The antibody Fv covers a mixed surface on the ribonuclease P protein component from Aquificota: exposed loops rich in asparagine, the neighbouring strands, and a helix near the C-terminus where hydrophobic and charged side chains alternate. The structures, like every gain or loss of binding described here, are computed rather than measured.

The target: METLKGKEIKNILSQPLPKVKTKTFIAIFKGNNLGFPRFAFIVSKKLSKKAVERNRAKRLLKEAIRKEYQFFENLSFDIVFIGRKFILNSKLQDVLKDIETFLKTLREKDEKIFNKSD

The starting Fv: VH: DVQLQESGPSLVKPSQTLSLTCSVTGDSIVFHAWSWIRKFPGNRLEYMGYVRFLVPPVYNPSLKSRISITRDTSKNQYYLDLNSVTTEDTATYYCANQGGEYWGQGTLVTVSA VL: DIVLTQSPATLSVTPGNSVSLSCRASQSIDTLLHWYQQKSHESPRLLIKFASTRASGIPSRFSGSGSGTDFTLSINSVETEDFGMYFCQQIYSEHHTFGGGTKLEIK

Structure prediction before any mutation:
């Protein structure tokens, strides 16, 4: 699983890029030319001042993506996951459900683009 | 094991549209990016463009007025349409994934009156 | 367009000797460059991705190096099956481009 670096993260966050909002996270994504995804996982101090809570939330996001990586591995996208307040009291299963929602949302958007091009 | 295979005409007349199909087996085309590349006589390769998940296709600027790359996820196929061909479009046409790991066998298309 | 210039155009080598093939980009492309081999009547074969990473199944005698504008494909102890065309490809810009190729032939 490849990760984004600080300059790349700042570049993504500074642009008006498409995003998907779920209960536990917001996902912001930008196409890349690599043939595989790169990820960043962000939990703001505004979400929690406790480092233990922020680190747990990051671990939940990373583990959820790792478990579902087969659905991401061929995406040519840089994806920034931003934890939302709900994640602080979430279990891995809650985050996995939101990953499924995210992937379904992306697939529906893709079908609308290409199903009109008969 | 992902496999790609080009199909379509081997001979096209000038001013017509060249239409090719790439059939993909072994994986779904939905999440991947898929390319068309051609090799001219004299061993020069040209990247023609690609279609990808969620965003519009990208085309070689020199072809942008004549090229269309589309896909049909229900058939697991993607397509090349090249309009208004000339003899300069005679080449071997390849389909490939964007990363270059999988290629079709190639199909020679001759443009001749 | 980002132009990739490959040199030499033709390289003659006796099997067992080592060679280096050059690819120069018209602007910095970081490490976003692939190398391909294409033998007569075959499809291109990915050798090196991202300047230096061997693709799956590629023998260790192939290696790549470079970043920015200057890139090298090295073949240690060339074997008879290595003769053919070699192309570099940049993936830095949205419009990918290939170099003109180097023909590796028996001396």
């Amino acid at each position: 699983m490849e990760t984004l670096k600080g300059k790349e993260i700042k570049n993504i966050l500074s642009q008006p890029l498409p995003k998907v909002k779920t209960k536990t996270f917001i996902a912001i994504f930008k196409g890349n030319n690599l043939g595989f995804p790169r990820f960043a996982f962000i939990v703001s101090k505004k979400l929690s001042k406790k480092a233990v809570e922020r680190n747990r939330a990051k671990r939940l996001l990373k583990e959820a993506i790792r478990k579902e990586y087969q659905f991401f591995e061929n995406l040519s996208f840089d994806i920034v996951f931003i934890g939302r307040k709900f994640i602080l009291n979430s279990k891995l299963q809650d985050v996995l459900k939101d990953i499924e929602t995210f992937l379904k949302t992306l697939r529906e958007k893709d079908e609308k683009i290409f199903n009109k091009s008969d | 094991d992902v496999q790609l295979q080009e199909s379509g005409p081997s001979l096209v007349k000038p001013s017509q549209t060249l239409s090719l199909t790439c059939s993909v087996t072994g994986d779904s085309i939905v999440f991947h990016a898929w390319s068309w590349i051609r090799k001219f006589p004299g061993n020069r390769l040209e990247y023609m463009g690609y279609v990808r998940f969620l965003v519009p296709p990208v085309y070689n600027p020199s072809l942008k007025s004549r090229i269309s790359i589309t896909r049909d996820t229900s058939k697991n196929q993607y397509y090349l349409d090249l309009n208004s061909v000339t003899t300069e479009d005679t080449a071997t046409y390849y389909c490939a994934n964007q990363g270059g790991e999988y290629w079709g066998q190639g199909t020679l298309v001759t443009v001749s009156a | 367009d980002i132009v990739l210039t490959q040199s030499p155009a033709t390289l003659s080598v006796t099997p067992g000797n080592s060679v280096s093939l050059s690819c120069r980009a018209s602007q910095s492309i970081d490490t976003l460059l692939h190398w391909y081999q294409q033998k007569s009547h075959e499809s291109p074969r990915l050798l090196i991705k991202f300047a230096s990473t061997r693709a799956s199944g590629i023998p260790s005698r192939f290696s790549g190096s470079g970043s920015g504008t200057d890139f090298t494909l090295s073949i240690n102890s060339v074997e008879t099956e290595d003769f053919g065309m070699y192309f570099c490809q940049q993936i830095y810009s949205e419009h990918h481009t290939f170099g003109g190729g180097t023909k590796l032939e028996i001396k």

Numbering is sequential along each chain, and residues without a heavy-chain or light-chain label are the target's.

The first design pairs heavy-chain H32R with light-chain I91A. The histidine packs against N74 and hydrogen-bonds to it, while the isoleucine's backbone bonds to N33. Looking at these swaps, the predicted verdict is neutral, so the starting Fv remains the working design. Arginine reproduces the N74 contacts, and alanine only grazes N33.

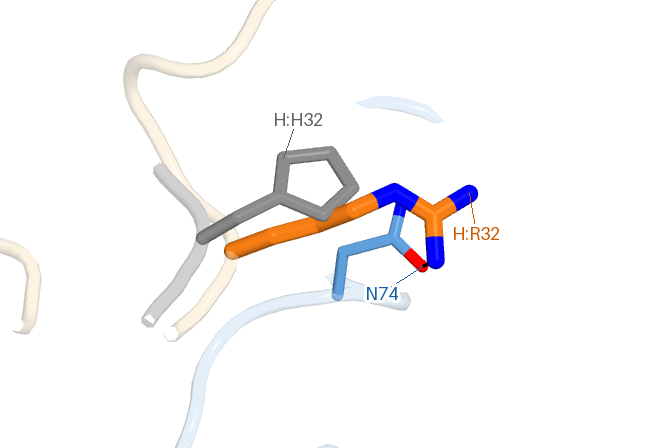
Heavy-chain H32R beside N74, with the old side chain gray, the new one orange and the target blue. These views use one predicted model apiece and draw its polar contacts as dashes; some don't hold up in repeat predictions, and the text doesn't count them.

Next come light-chain L32T and F50I. The leucine brushes L34, and the phenylalanine rests on L34 and F36. Given both swaps, the variant is expected to fall short of the working design. No reliable pose emerges, though smaller side chains may cover this hydrophobic patch poorly.

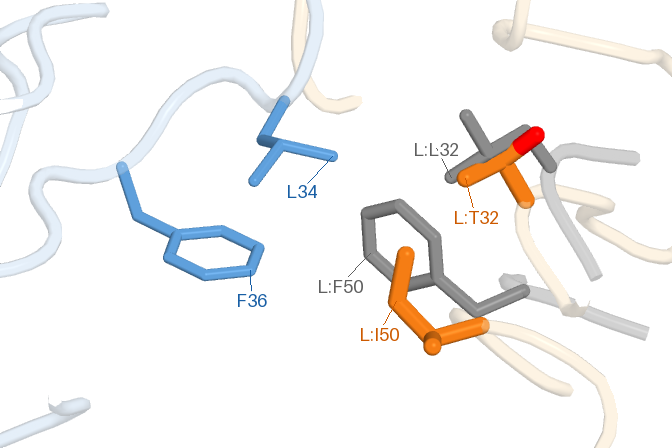
Light-chain F50I and L32T with target L34 and F36.

Heavy-chain R52E replaces an arginine skimming N32, N33, D110 and F114, and light-chain S93G a serine whose backbone bonds to N33. Here the model expects greatly diminished binding. The pose is uncertain, but an acid near D110 could be repelled.

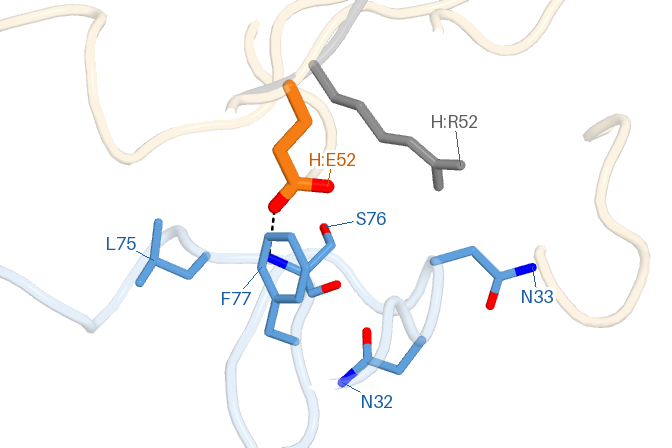
Heavy-chain R52E among target N32, N33 and S76.

Heavy-chain Y50F and light-chain I91R both face N33, which the tyrosine grazes and the isoleucine holds through its backbone. Predicted binding with this pair worsens. Without a trustworthy pose, the cause stays open.

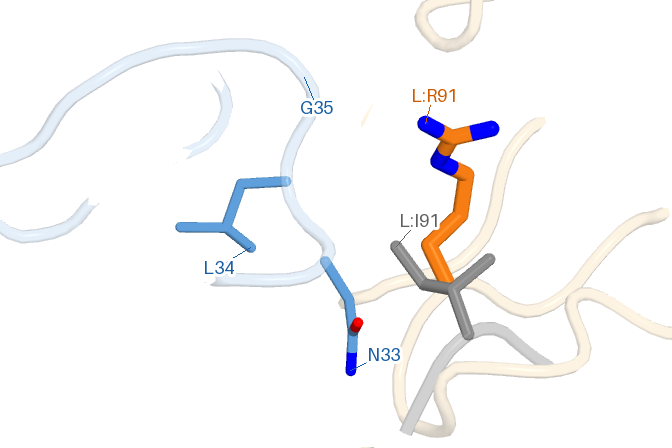
Light-chain I91R near target N33, L34 and G35.

Light-chain S93H and E94L alter the serine bonded to N33 and a glutamate just reaching it. Put simply, the Fv is predicted to stick less tightly. There are no dependable contacts to explain why.

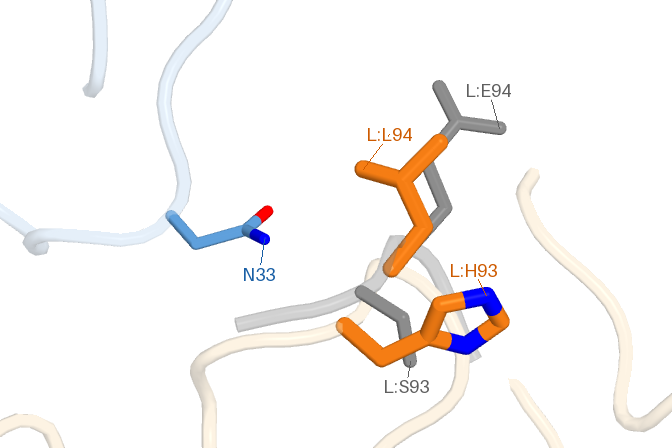
Light-chain S93H and E94L beside target N33.

Heavy-chain F31D changes a ring lying on L75 and R107, and light-chain F50Y the ring on L34 and F36. The computed verdict is unfavorable. Placement is unsure, but aspartate would plausibly make a poor partner for L75.

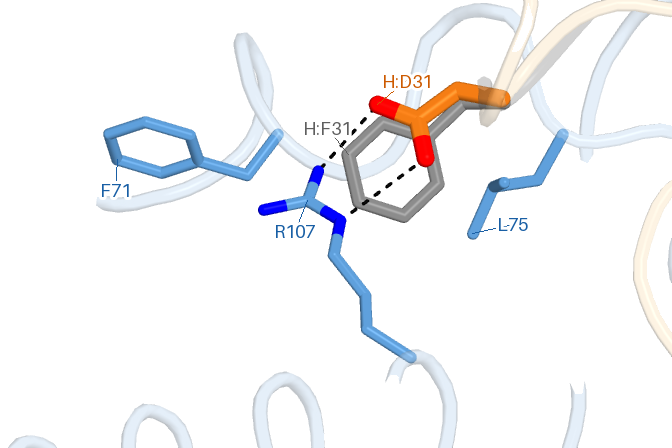
Heavy-chain F31D with target F71, L75 and R107.

Heavy-chain D27S and F53Y follow. The aspartate brushes N74, while the phenylalanine nestles among L75, L106, R107 and D110. This variant is expected to fall far short of the working design. No pose is convincing; perhaps the added hydroxyl is costly to bury.

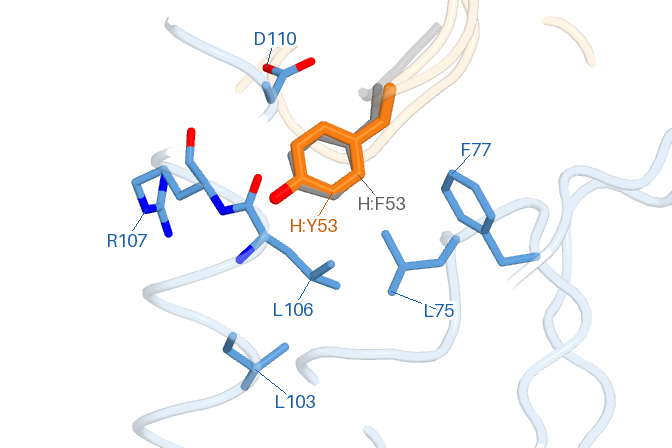
Heavy-chain F53Y among target L75, L106, R107 and D110.

Heavy-chain F53E changes that same ring, alongside light-chain I91L at the backbone bond to N33. Given these swaps, the model expects sharply diminished binding. The structure is unresolved, but a charge among leucines is a likely liability.

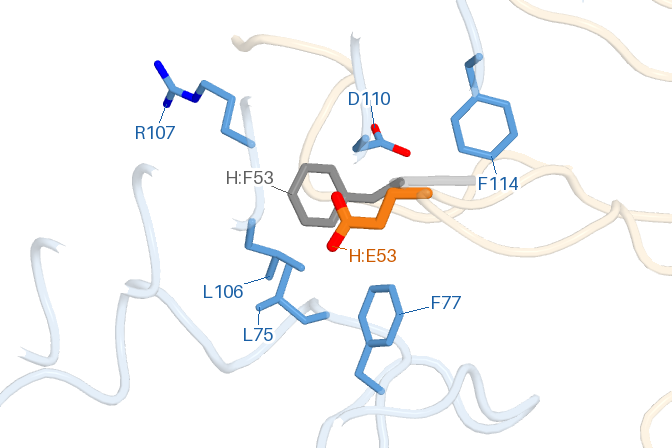
Heavy-chain F53E among target L75, L106 and D110.

Heavy-chain V30T and F31M replace a valine with no persistent contact and the ring on L75 and R107. Predicted binding improves, and this becomes the working design. Threonine grazes D110 and methionine packs against L75. Light-chain L32 takes over L34 from light-chain F50, and heavy-chain V51 leaves F114. Flexible methionine may let the interface settle, though neither swap is tested alone.

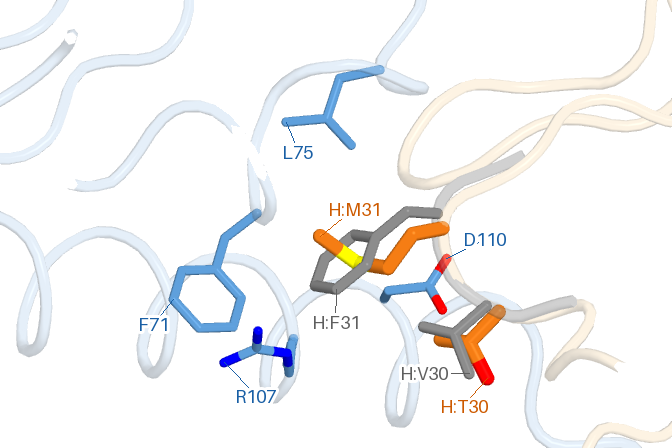
Heavy-chain F31M and V30T with target L75, R107 and D110.

Heavy-chain Q98L replaces a glutamine hydrogen-bonded to S76, and light-chain L32Y the leucine now on L34. Put simply, the pair is predicted to make the Fv stick much more tightly, and both are carried forward. The new leucine lies along N33, L34 and G35, while the tyrosine hydrogen-bonds to R38. Heavy-chain Y50, R52 and F53 gain packing on target N33, S76 and F77 respectively, although light-chain Y92 loses its backbone bond to N33. Better coverage of the loop and the reach to R38 may both contribute.

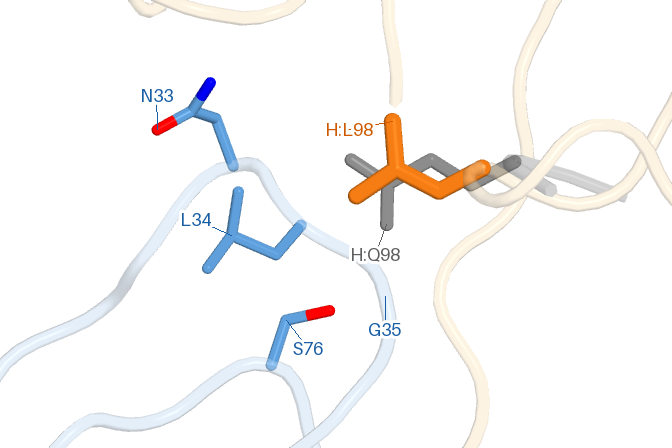
Heavy-chain Q98L with target N33, L34, G35 and S76.

Heavy-chain H32Q and F53L change the histidine bonded to N74 and the ring enclosed by L75, F77, L106, R107 and D110. Looking at these swaps, the predicted verdict is unfavorable. Glutamine touches N74 without the hydrogen bond, and leucine misses L75 and R107, probably underfilling the pocket.

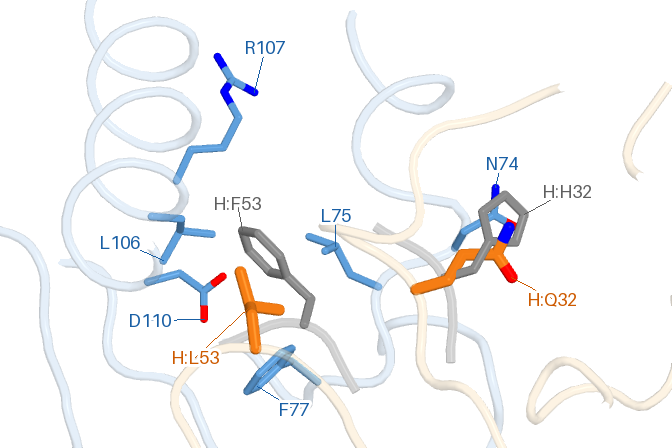
Heavy-chain F53L and H32Q with target N74, L75, F77 and L106.

Heavy-chain F53V revisits that pocket, while light-chain E94I replaces the glutamate skimming N33. The variant is expected to bind far less well than the working design. Isoleucine gains packing on N33, but light-chain H96 loses a hydrogen bond there, and valine keeps only F77 and D110. It seems too short for the site.

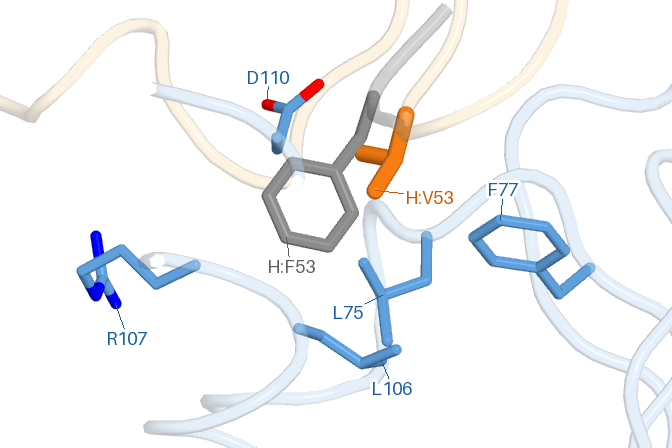
Heavy-chain F53V among target L75, F77, L106 and D110.

Heavy-chain M31K and F53Y alter the methionine, by now against both L75 and R107, and the pocket ring. Given both, the model expects much weaker binding. Tyrosine keeps the ring's contacts and even bonds to the backbone of L106 and R107. Lysine, however, hardly reaches F71, N74 and L75, and heavy-chain H32 loses its bond to N74. Lost packing or the buried hydroxyl could be responsible.

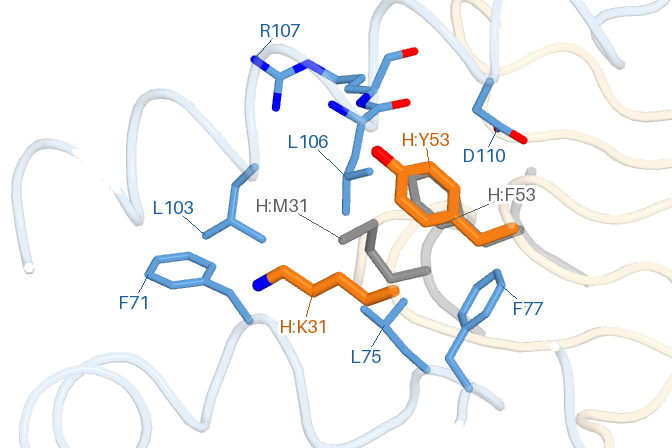
Heavy-chain F53Y and M31K with target F71, L75, L106 and R107.

Heavy-chain G99E and light-chain E94W change residues that lightly touch L34 and N33 respectively. Computed binding with them worsens markedly. The new glutamate presses on G35, tryptophan only brushes N33, and light-chain H96 loses packing and a hydrogen bond there. Added bulk may disturb the fit around this loop.

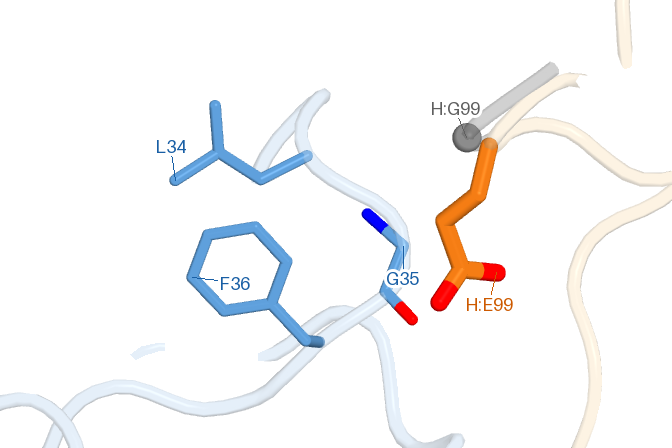
Heavy-chain G99E beside target L34, G35 and F36.

Heavy-chain L54Y replaces a leucine set against F29, F77, L106, K109 and D110, its backbone bonded to D110. With it comes light-chain Y92M, at a glancing contact with N33. Put simply, the predicted grip is far looser. Methionine stays marginal, while the new tyrosine lies on P18 and I113 instead, apparently too large for the leucine's niche. Heavy-chain H32 and R52 also lose hydrogen bonds.

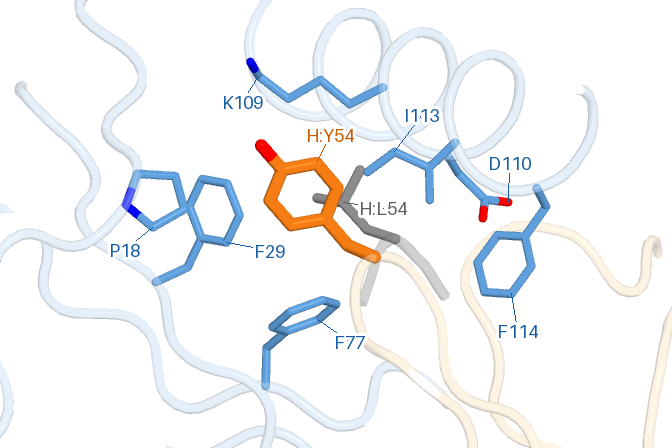
Heavy-chain L54Y with target P18, F29, F77 and I113.

Heavy-chain M31F restores the original ring where methionine meets L75 and R107, and heavy-chain V55E replaces a valine on F77. The modelled verdict is unfavorable. Both retain those partners, and glutamate adds a bond to the G31 backbone, but heavy-chain R52 comes off S76. The contacts explain little, though a charge beside F77 may be costly.

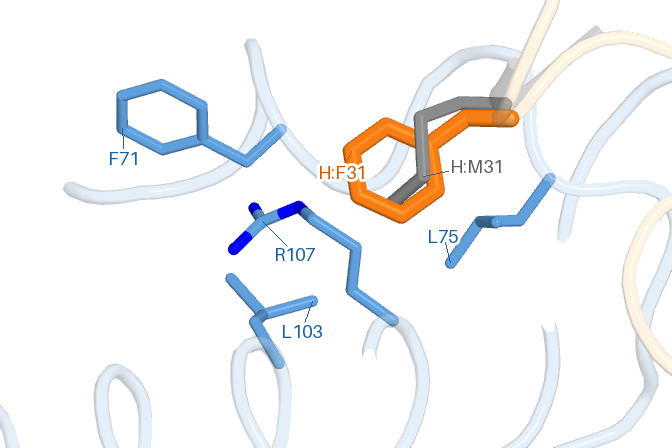
Heavy-chain M31F with target F71, L75 and R107.

Heavy-chain R52D and L98R replace the arginine that bonds to the N32 backbone and rests on S76, and the leucine along N33, L34 and G35. Given these swaps, the variant is expected to trail the working design by a wide margin. Aspartate scarcely meets S76 and D110, the new arginine bonds to S76 instead of covering the loop, and light-chain Y32 loses R38. Repulsion from D110 and lost packing are both plausible causes.

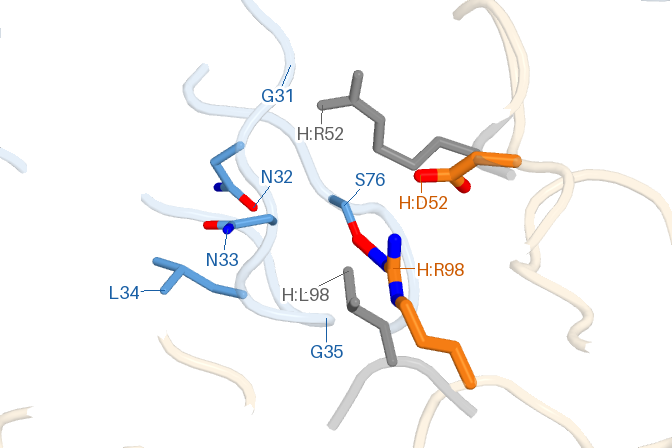
Heavy-chain L98R and R52D with target N32, N33, L34 and S76.

The best design overall carries heavy-chain V30T, F31M and Q98L with light-chain L32Y. It is predicted to bind far better than the start, with moderate confidence in the modelled interface.

Its sequence: VH: DVQLQESGPSLVKPSQTLSLTCSVTGDSITMHAWSWIRKFPGNRLEYMGYVRFLVPPVYNPSLKSRISITRDTSKNQYYLDLNSVTTEDTATYYCANLGGEYWGQGTLVTVSA VL: DIVLTQSPATLSVTPGNSVSLSCRASQSIDTYLHWYQQKSHESPRLLIKFASTRASGIPSRFSGSGSGTDFTLSINSVETEDFGMYFCQQIYSEHHTFGGGTKLEIK

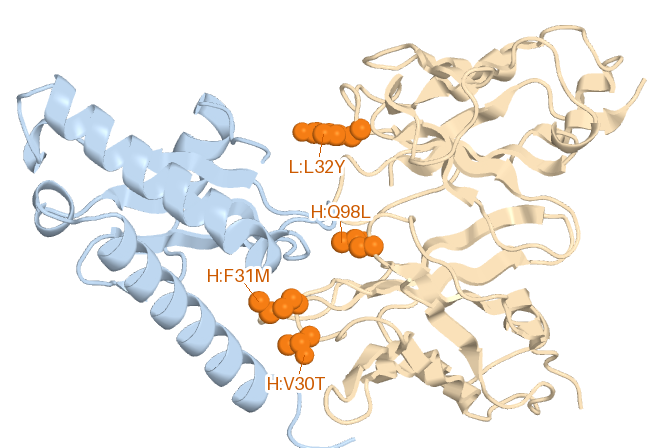
The final complex, with the target pale blue, the Fv pale orange and the changed side chains as orange spheres.

For the hydrophobic surface around L75, F77 and L106, the predictions favor phenylalanine at heavy-chain 53 and leucine at heavy-chain 54, flanked by nonpolar heavy-chain M31 and V55. Along the target's N32 to R38 stretch, they favor leucine at heavy-chain 98, a hydrogen-bonding tyrosine at light-chain 32 and phenylalanine at light-chain 50. Polar contacts complete the fit: heavy-chain H32 to N74, heavy-chain R52 to the N32 backbone, heavy-chain R71 in a salt bridge with D110, and light-chain I91, S93 and H96 around target N33.

Because the swaps come in pairs, each positional lesson is an inference. Still, the predictions argue against acids at heavy-chain 52, charges at heavy-chain 31 or 98, extra bulk at heavy-chain 54 or 99, and anything smaller or more polar than phenylalanine at heavy-chain 53.